Substitutions in a minibinder against a bacterial phosphatase

Target phosphatase: MSKQLIDKIKKGIVVFDIDGVLAAYEFGEDCHYAAVWEEAFKSETDNPYCQIHPLPKLQQFIQEMNPENVYVCSVASPFEMDAKRGFVTRNYAIRKENILFVEEKSKKIDILKQIKEERGEKQIAIVDDTVKTLDQIFNQGGFLTIHISSFFDF

Starting binder: SPWREFRLLYYQVHLALQEIDPDDEEGREELIREGMERMREIFRKAYESIPEDEKETFKVEFHVLLYSFRRNLKDGTFPSSGRVYEFNFFPPRQ

The two are predicted to dock like this:
Amino acid sequence: MSKQLIDKIKKGIVVFDIDGVLAAYEFGEDCHYAAVWEEAFKSETDNPYCQIHPLPKLQQFIQEMNPENVYVCSVASPFEMDAKRGFVTRNYAIRKENILFVEEKSKKIDILKQIKEERGEKQIAIVDDTVKTLDQIFNQGGFLTIHISSFFDF
Amino acid sequence: SPWREFRLLYYQVHLALQEIDPDDEEGREELIREGMERMREIFRKAYESIPEDEKETFKVEFHVLLYSFRRNLKDGTFPSSGRVYEFNFFPPRQ
């Protein structure tokens, strides 16, 4: 983990993905593709996000930030939104109004542009696990793009 | 270092995927599955040497990394030079 990089992004706005970033899936599990996926989200106490672990280094990182500067941007179907929002608010000090959903990954840049318009010239960084998404955002908007592994000790 | 071994294995699987027929979905899935299993072996070996009070955090971090690698291997992507994220350790093939 580069301390300089982490210290730099703390000074501005940071936007986190949920799946594969804030939500740590079990080793080798791909529950998103189960045939009964939508049905699983009908239970508030037994949906997939009830069993998923938060990432301790991100809990600490976010705890040290001003809450107004922390956002979430996640792809979610309408049936997933409550469970994903509940997971985030239970595990991280993130304001509910800063948890934003899009229909597809290509729309994440629109959210980043909206935040930039509302917050002015503050630095905006996005943290994601998907290289294709990060490349698109960098190429189209020039935002600071961070792969989740930057928080690990290499 | 387990992280270095992990990155090298990712690169090896990425290159192998470049050399098989893109329409051979079963062959591609088999390569990824084999790579993920070898990445799990690296994790198991490293896990035994992690201090007891750090083992759960290490496990969670490895799960996040493995999830990311599986997705990026399926997408056929590889981090390029000059990104601010930490995976830029091998040049991509054309």

Every structure and effect described here comes from comparing computed predictions, and none is measured.

1. Problem: Binder N72 hydrogen-bonds to the backbone of target D129 and V131, while binder P79 grazes V131. Is N72→F/P79→Q positive, negative or null for predicted affinity? Solution: Strongly negative, most likely. The mutant cannot be placed reliably, perhaps because phenylalanine cannot make the amide's hydrogen bonds, though either substitution could be responsible.

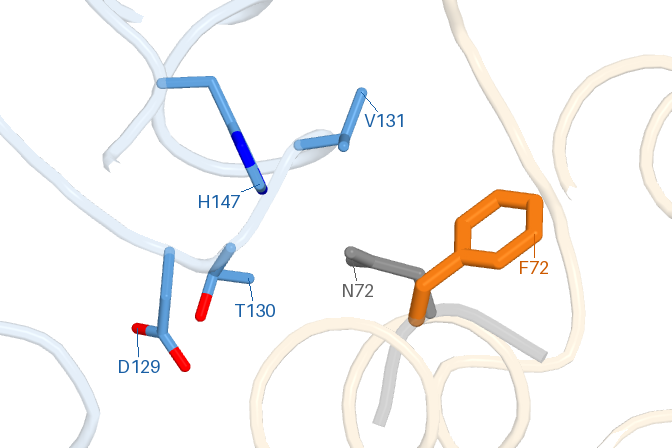
N72→F near target D129, V131 and H147, with the old side chain gray, the new one orange and target residues blue. Only one of the repeated predictions is pictured each time, with dashes for its possible hydrogen bonds; the text counts only contacts that most of the models share.

2. Problem: In the binder's third helix, E56 brushes target H53 and L66 rests against target F27. Is the E56→R/L66→A mutant a weaker or stronger partner? Solution: Much weaker, by prediction. No dependable binding arrangement emerges. Alanine may remove bulk that supports this part of the interface.

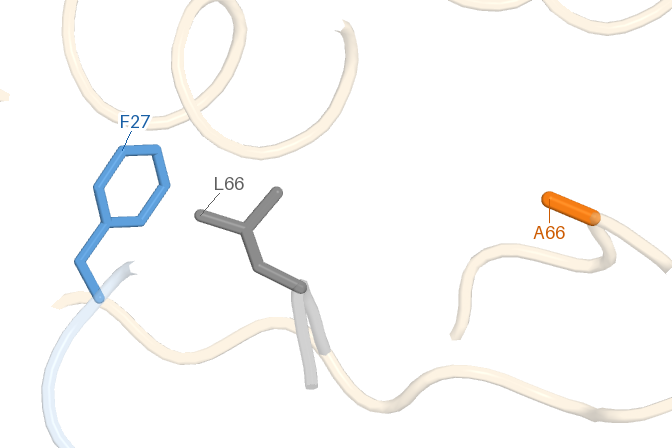
L66→A beside target F27, with the mutant overlaid on the parent's pose.

3. Problem: Binder E56 lightly contacts target H53, and N72 bonds to the target backbone. Is this binder improved by E56→P/N72→Q? Solution: It appears not; predicted binding worsens sharply, and the pose becomes uncertain. Proline may distort the helix, and the longer glutamine may misplace its amide.

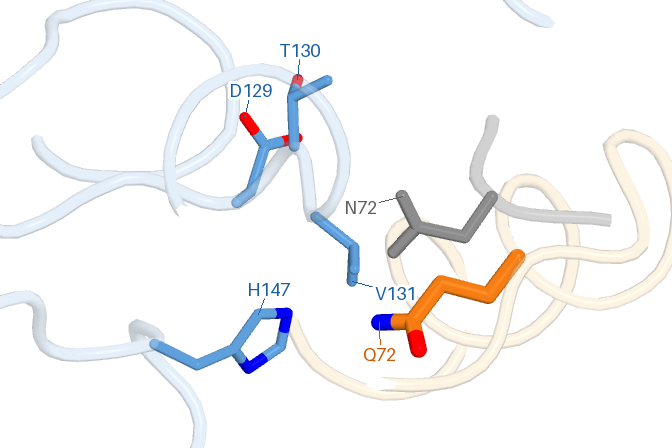
N72→Q near target D129, T130 and V131.

4. Problem: Binder Y67 lies against target G20, Y25 and D129, and loop residue F87 against target H147. How does Y67→F/F87→E change predicted affinity? Solution: Probably very little. F67 keeps G20, E87 has no lasting contact, and binder R7 gains target F154. Neither the hydroxyl at 67 nor the ring at 87 seems essential. The parent sequence stays.

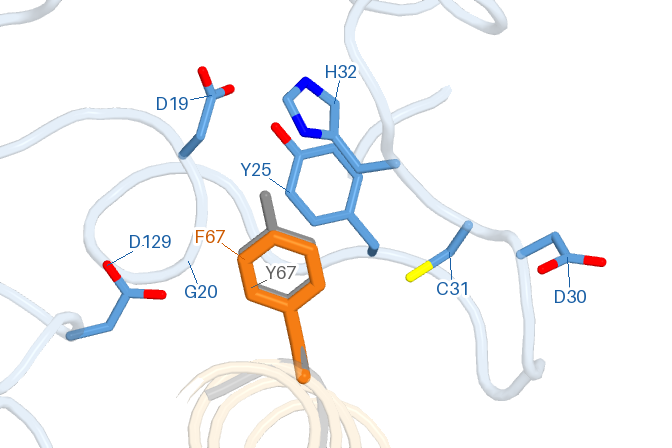
Y67→F near target G20, Y25 and D129.

5. Problem: Binder L66 touches target F27, and loop residue T77 touches target V131. Does L66→Y/T77→R rate as positive, negative or null for modelled affinity? Solution: Positive, most likely, and this becomes the parent sequence. R77 meets target V131 and K132 and forms a salt bridge with D135. Y66 has no steady partner, but binder F62 picks up target F27. Arginine's reach and charge may explain the gain, though its effect is not isolated.

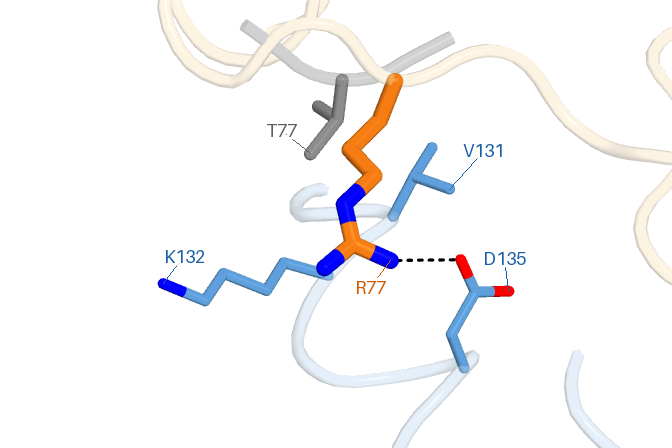
T77→R beside target V131, K132 and D135.

6. Problem: R40, in the binder's second helix, leans on target F27, while loop residue N88 skims target M1, S2 and L5. Does R40→D/N88→S make a weaker or stronger partner? Solution: Apparently neither, as computed. Neither new residue holds a contact, and binder F62 also leaves F27, suggesting that some packing around this ring is dispensable.

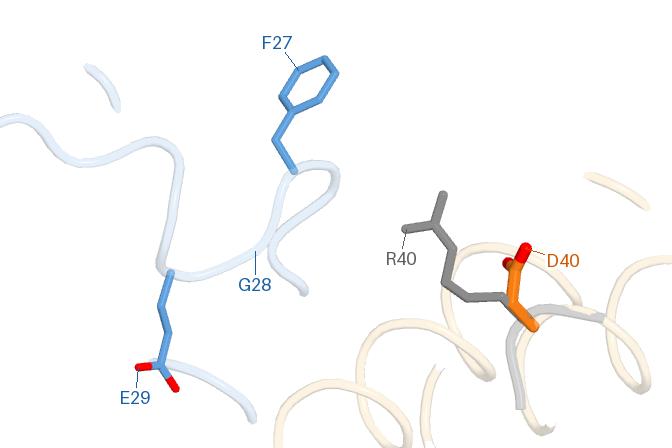
R40→D near target F27, G28 and E29.

7. Problem: Binder V60 contacts target H53 and L55. Binder Y85 lies along target L134 and strand residues T145 to H147, hydrogen-bonding to D135 and the T145 backbone. Does V60→I/Y85→E improve the binder? Solution: It appears not; predicted binding hardly changes. I60 keeps only H53, and E85 just reaches target L144. The contacts do not explain why these losses cost so little.

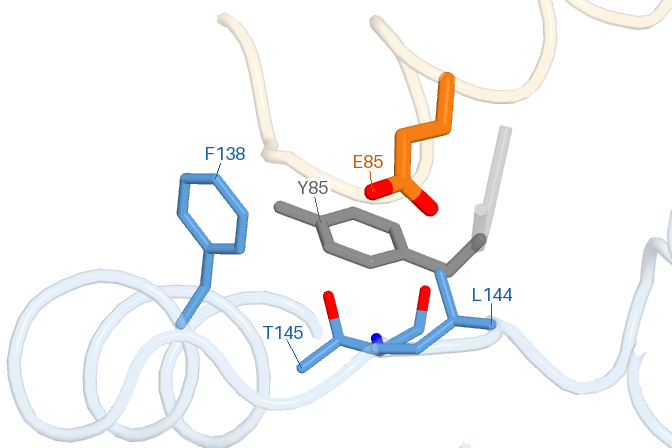
Y85→E near target F138, L144 and T145, with the parent overlaid on the new pose.

8. Problem: Binder E56 grazes target H53, and V64 nestles among target A24, L55, I148 and F152. What does E56→P/V64→F do to computed affinity? Solution: Probably lowers it greatly. No convincing pose is found. Phenylalanine may overfill a hydrophobic pocket suited to valine, although proline in the helix could also be to blame.

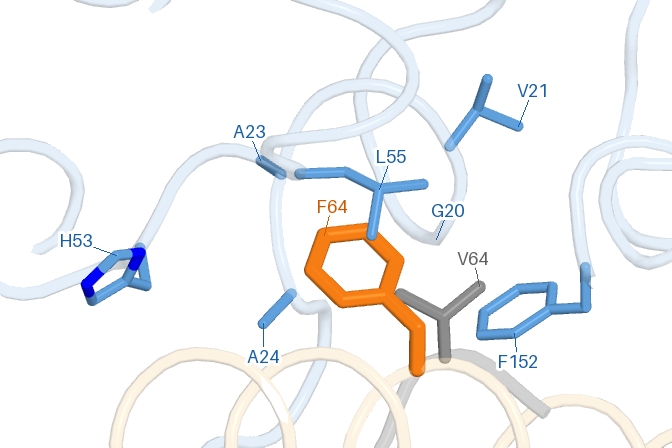
V64→F among target A24, L55 and F152.

9. Problem: R4, in the binder's first helix, scarcely meets target F154. E61, in the third, forms a salt bridge with target K57 and touches F152. Is R4→N/E61→L positive, negative or null for predicted affinity? Solution: Very negative, most likely. N4 has no stable contact, and L61 keeps F152 but loses K57. Binder L65 and F89 also leave target S149 and F154, respectively. The missing charge pair is a plausible cause.

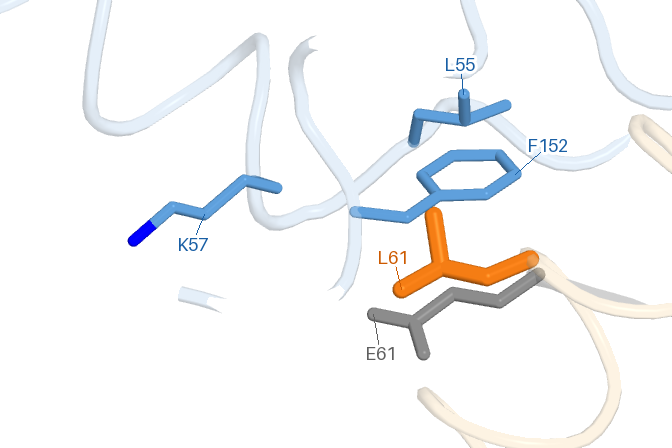
E61→L beside target L55, K57 and F152.

10. Problem: Binder R7 rests on target F154, and E56 brushes target H53. Is the R7→H/E56→K mutant a weaker or stronger partner? Solution: Neither, the prediction suggests. H7 retains F154 and K56 settles against H53, while binder H63 loses target E26 and F27. The gain and losses may offset each other.

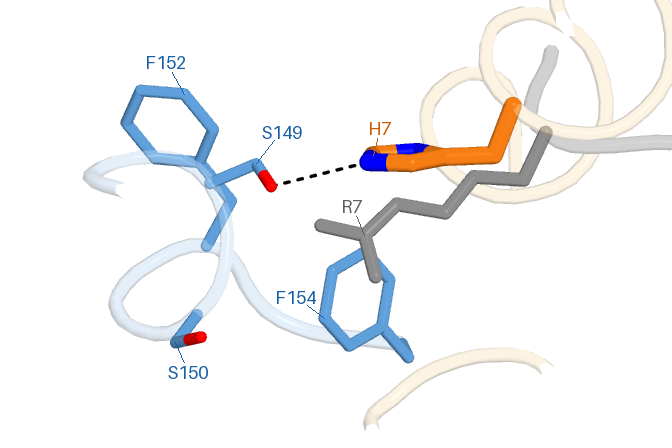
R7→H near target F152 and F154.

11. Problem: Binder loop residue R83 pairs with target D135 and touches F138, while N88 skims the target's N-terminus. Is the binder improved by R83→M/N88→T? Solution: It appears not; modelled binding stays about level. The pose shifts, M83 meets target L5, and T88 has no regular partner. The salt bridge from 83 may be expendable because binder R77 can also pair with D135.

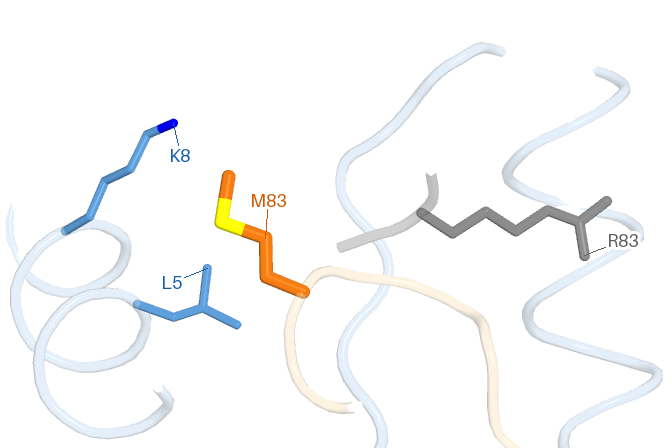
R83→M near target L5 and K8, with the parent superimposed on the new pose.

12. Problem: Binder W3 contacts target D153 and F154. Binder H63 lies along target Y25, E26 and F27, hydrogen-bonding to the Y25 and F27 backbone. How does W3→F/H63→N change predicted affinity? Solution: Probably raises it, and both substitutions join the parent sequence. F3 keeps F154, N63 touches Y25 and F27 and retains the Y25 bond, and binder K59 gains a salt bridge with target E26. Smaller side chains may let the helices seat better, but neither substitution can be credited alone.

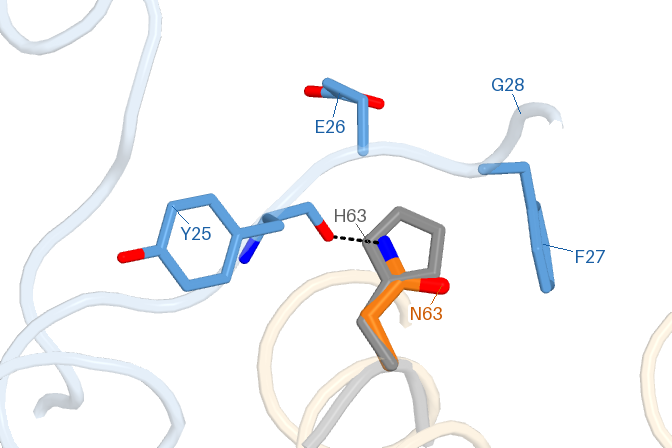
H63→N beside target Y25, E26 and F27.

13. Problem: Binder S68 hydrogen-bonds to target H147 and the D129 backbone, while R77 touches target V131 and K132 and pairs with D135. Does S68→L/R77→K rate as positive, negative or null for computed affinity? Solution: Heavily negative, most likely. The binder's placement becomes unreliable. Lysine preserves the charge, so suspicion falls mainly on leucine, which adds bulk and removes a bonding hydroxyl.

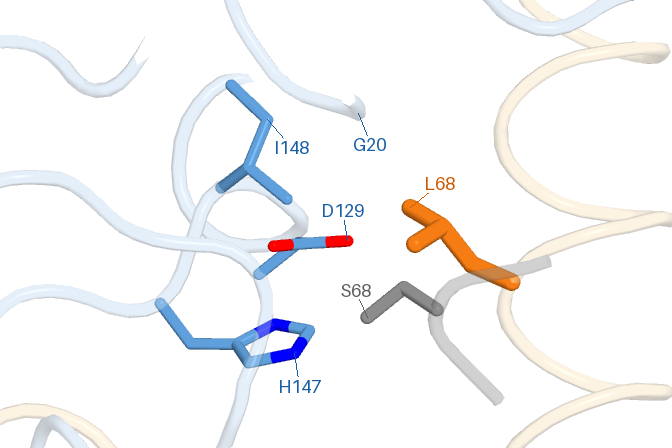
S68→L near target D129, H147 and I148.

14. Problem: In the binder's tail, Y85 contacts target L134 and T145 and bonds to D135, while F89 grazes target S149. Does Y85→E/F89→E make a weaker or stronger partner? Solution: Apparently neither, as modelled. Neither glutamate holds a contact, but the pose shifts and binder E86 pairs with target K8. The tail may be adaptable enough to compensate.

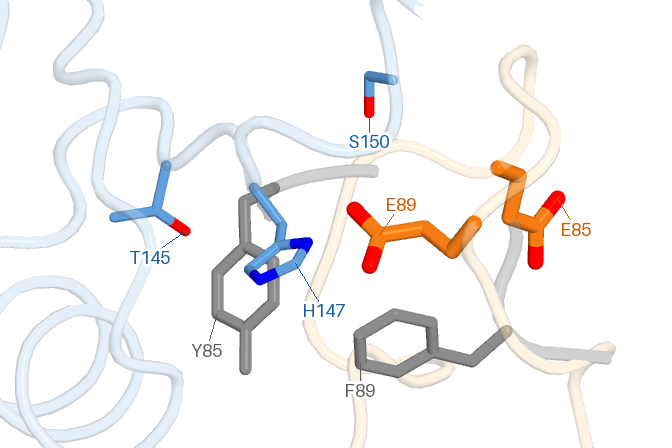
Y85→E/F89→E near target T145, H147 and S150, with the parent overlaid on the new pose.

15. Problem: Binder E56 now hydrogen-bonds to target H53 and sits near target E26, while binder E86 touches target L5. Is the binder improved by E56→R/E86→A? Solution: It appears so in the prediction, and both substitutions are kept. In a shifted pose, R56 lies against E26 and H53, and A86 against target H147. Binder K59 gains a backbone hydrogen bond with target F27, while N63 loses its bond to target Y25. Relieving repulsion from E26 may help, though A86 may contribute. This also points to L66→A as the likelier culprit in mutant 2.

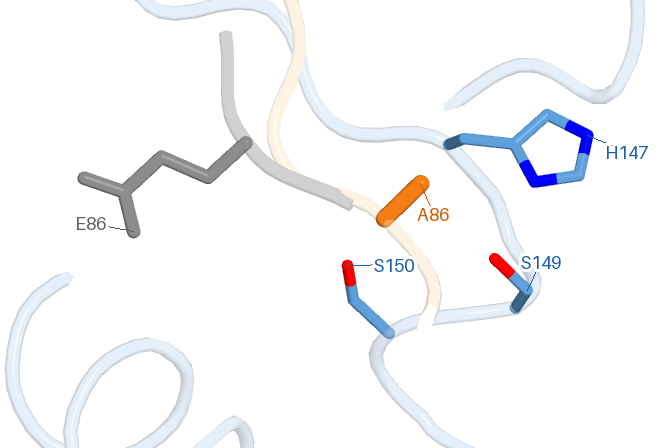
E86→A near target H147, S149 and S150, with the parent superimposed on the new pose.

The best design overall carries W3→F/E56→R/H63→N/L66→Y/T77→R/E86→A. It is predicted to be far better than the start, with a confidently modelled interface.

Final binder: SPFREFRLLYYQVHLALQEIDPDDEEGREELIREGMERMREIFRKAYESIPEDEKRTFKVEFNVLYYSFRRNLKDGRFPSSGRVYAFNFFPPRQ

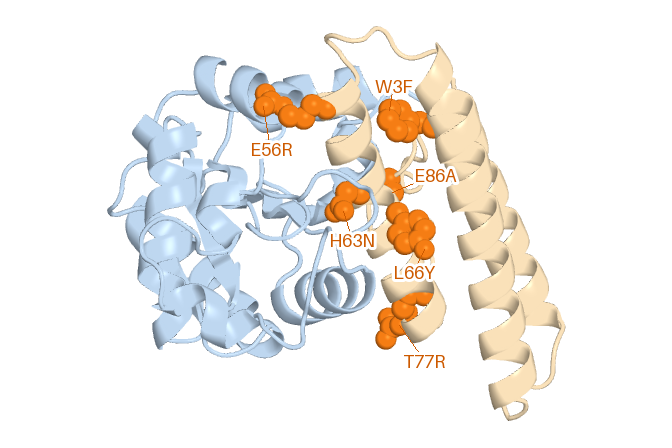
The final complex, with the target pale blue, the binder pale orange and side chains that differ from the start as orange spheres.

The predictions favor an interface carried by the binder's third helix, although paired substitutions leave each position's role an inference. They favor glutamate at 61 opposite target K57, and a compact hydrophobic residue at 64 against target L55, I148 and F152. Short polar side chains, serine at 68 and asparagine at 72, suit the target backbone around D129.

Around that core, the favored binder has asparagine at 63 and a large residue at 66 near target F27, arginine at 56 and lysine at 59 near target E26, arginine at 77 facing target D135, and phenylalanine at 3 against target F154. Binder position 40 and the tail from 83 onward appear tolerant. The predictions disfavor mutants with proline at 56, extra bulk at 64, 68 or 72, alanine at 66, or leucine in place of the acid at 61.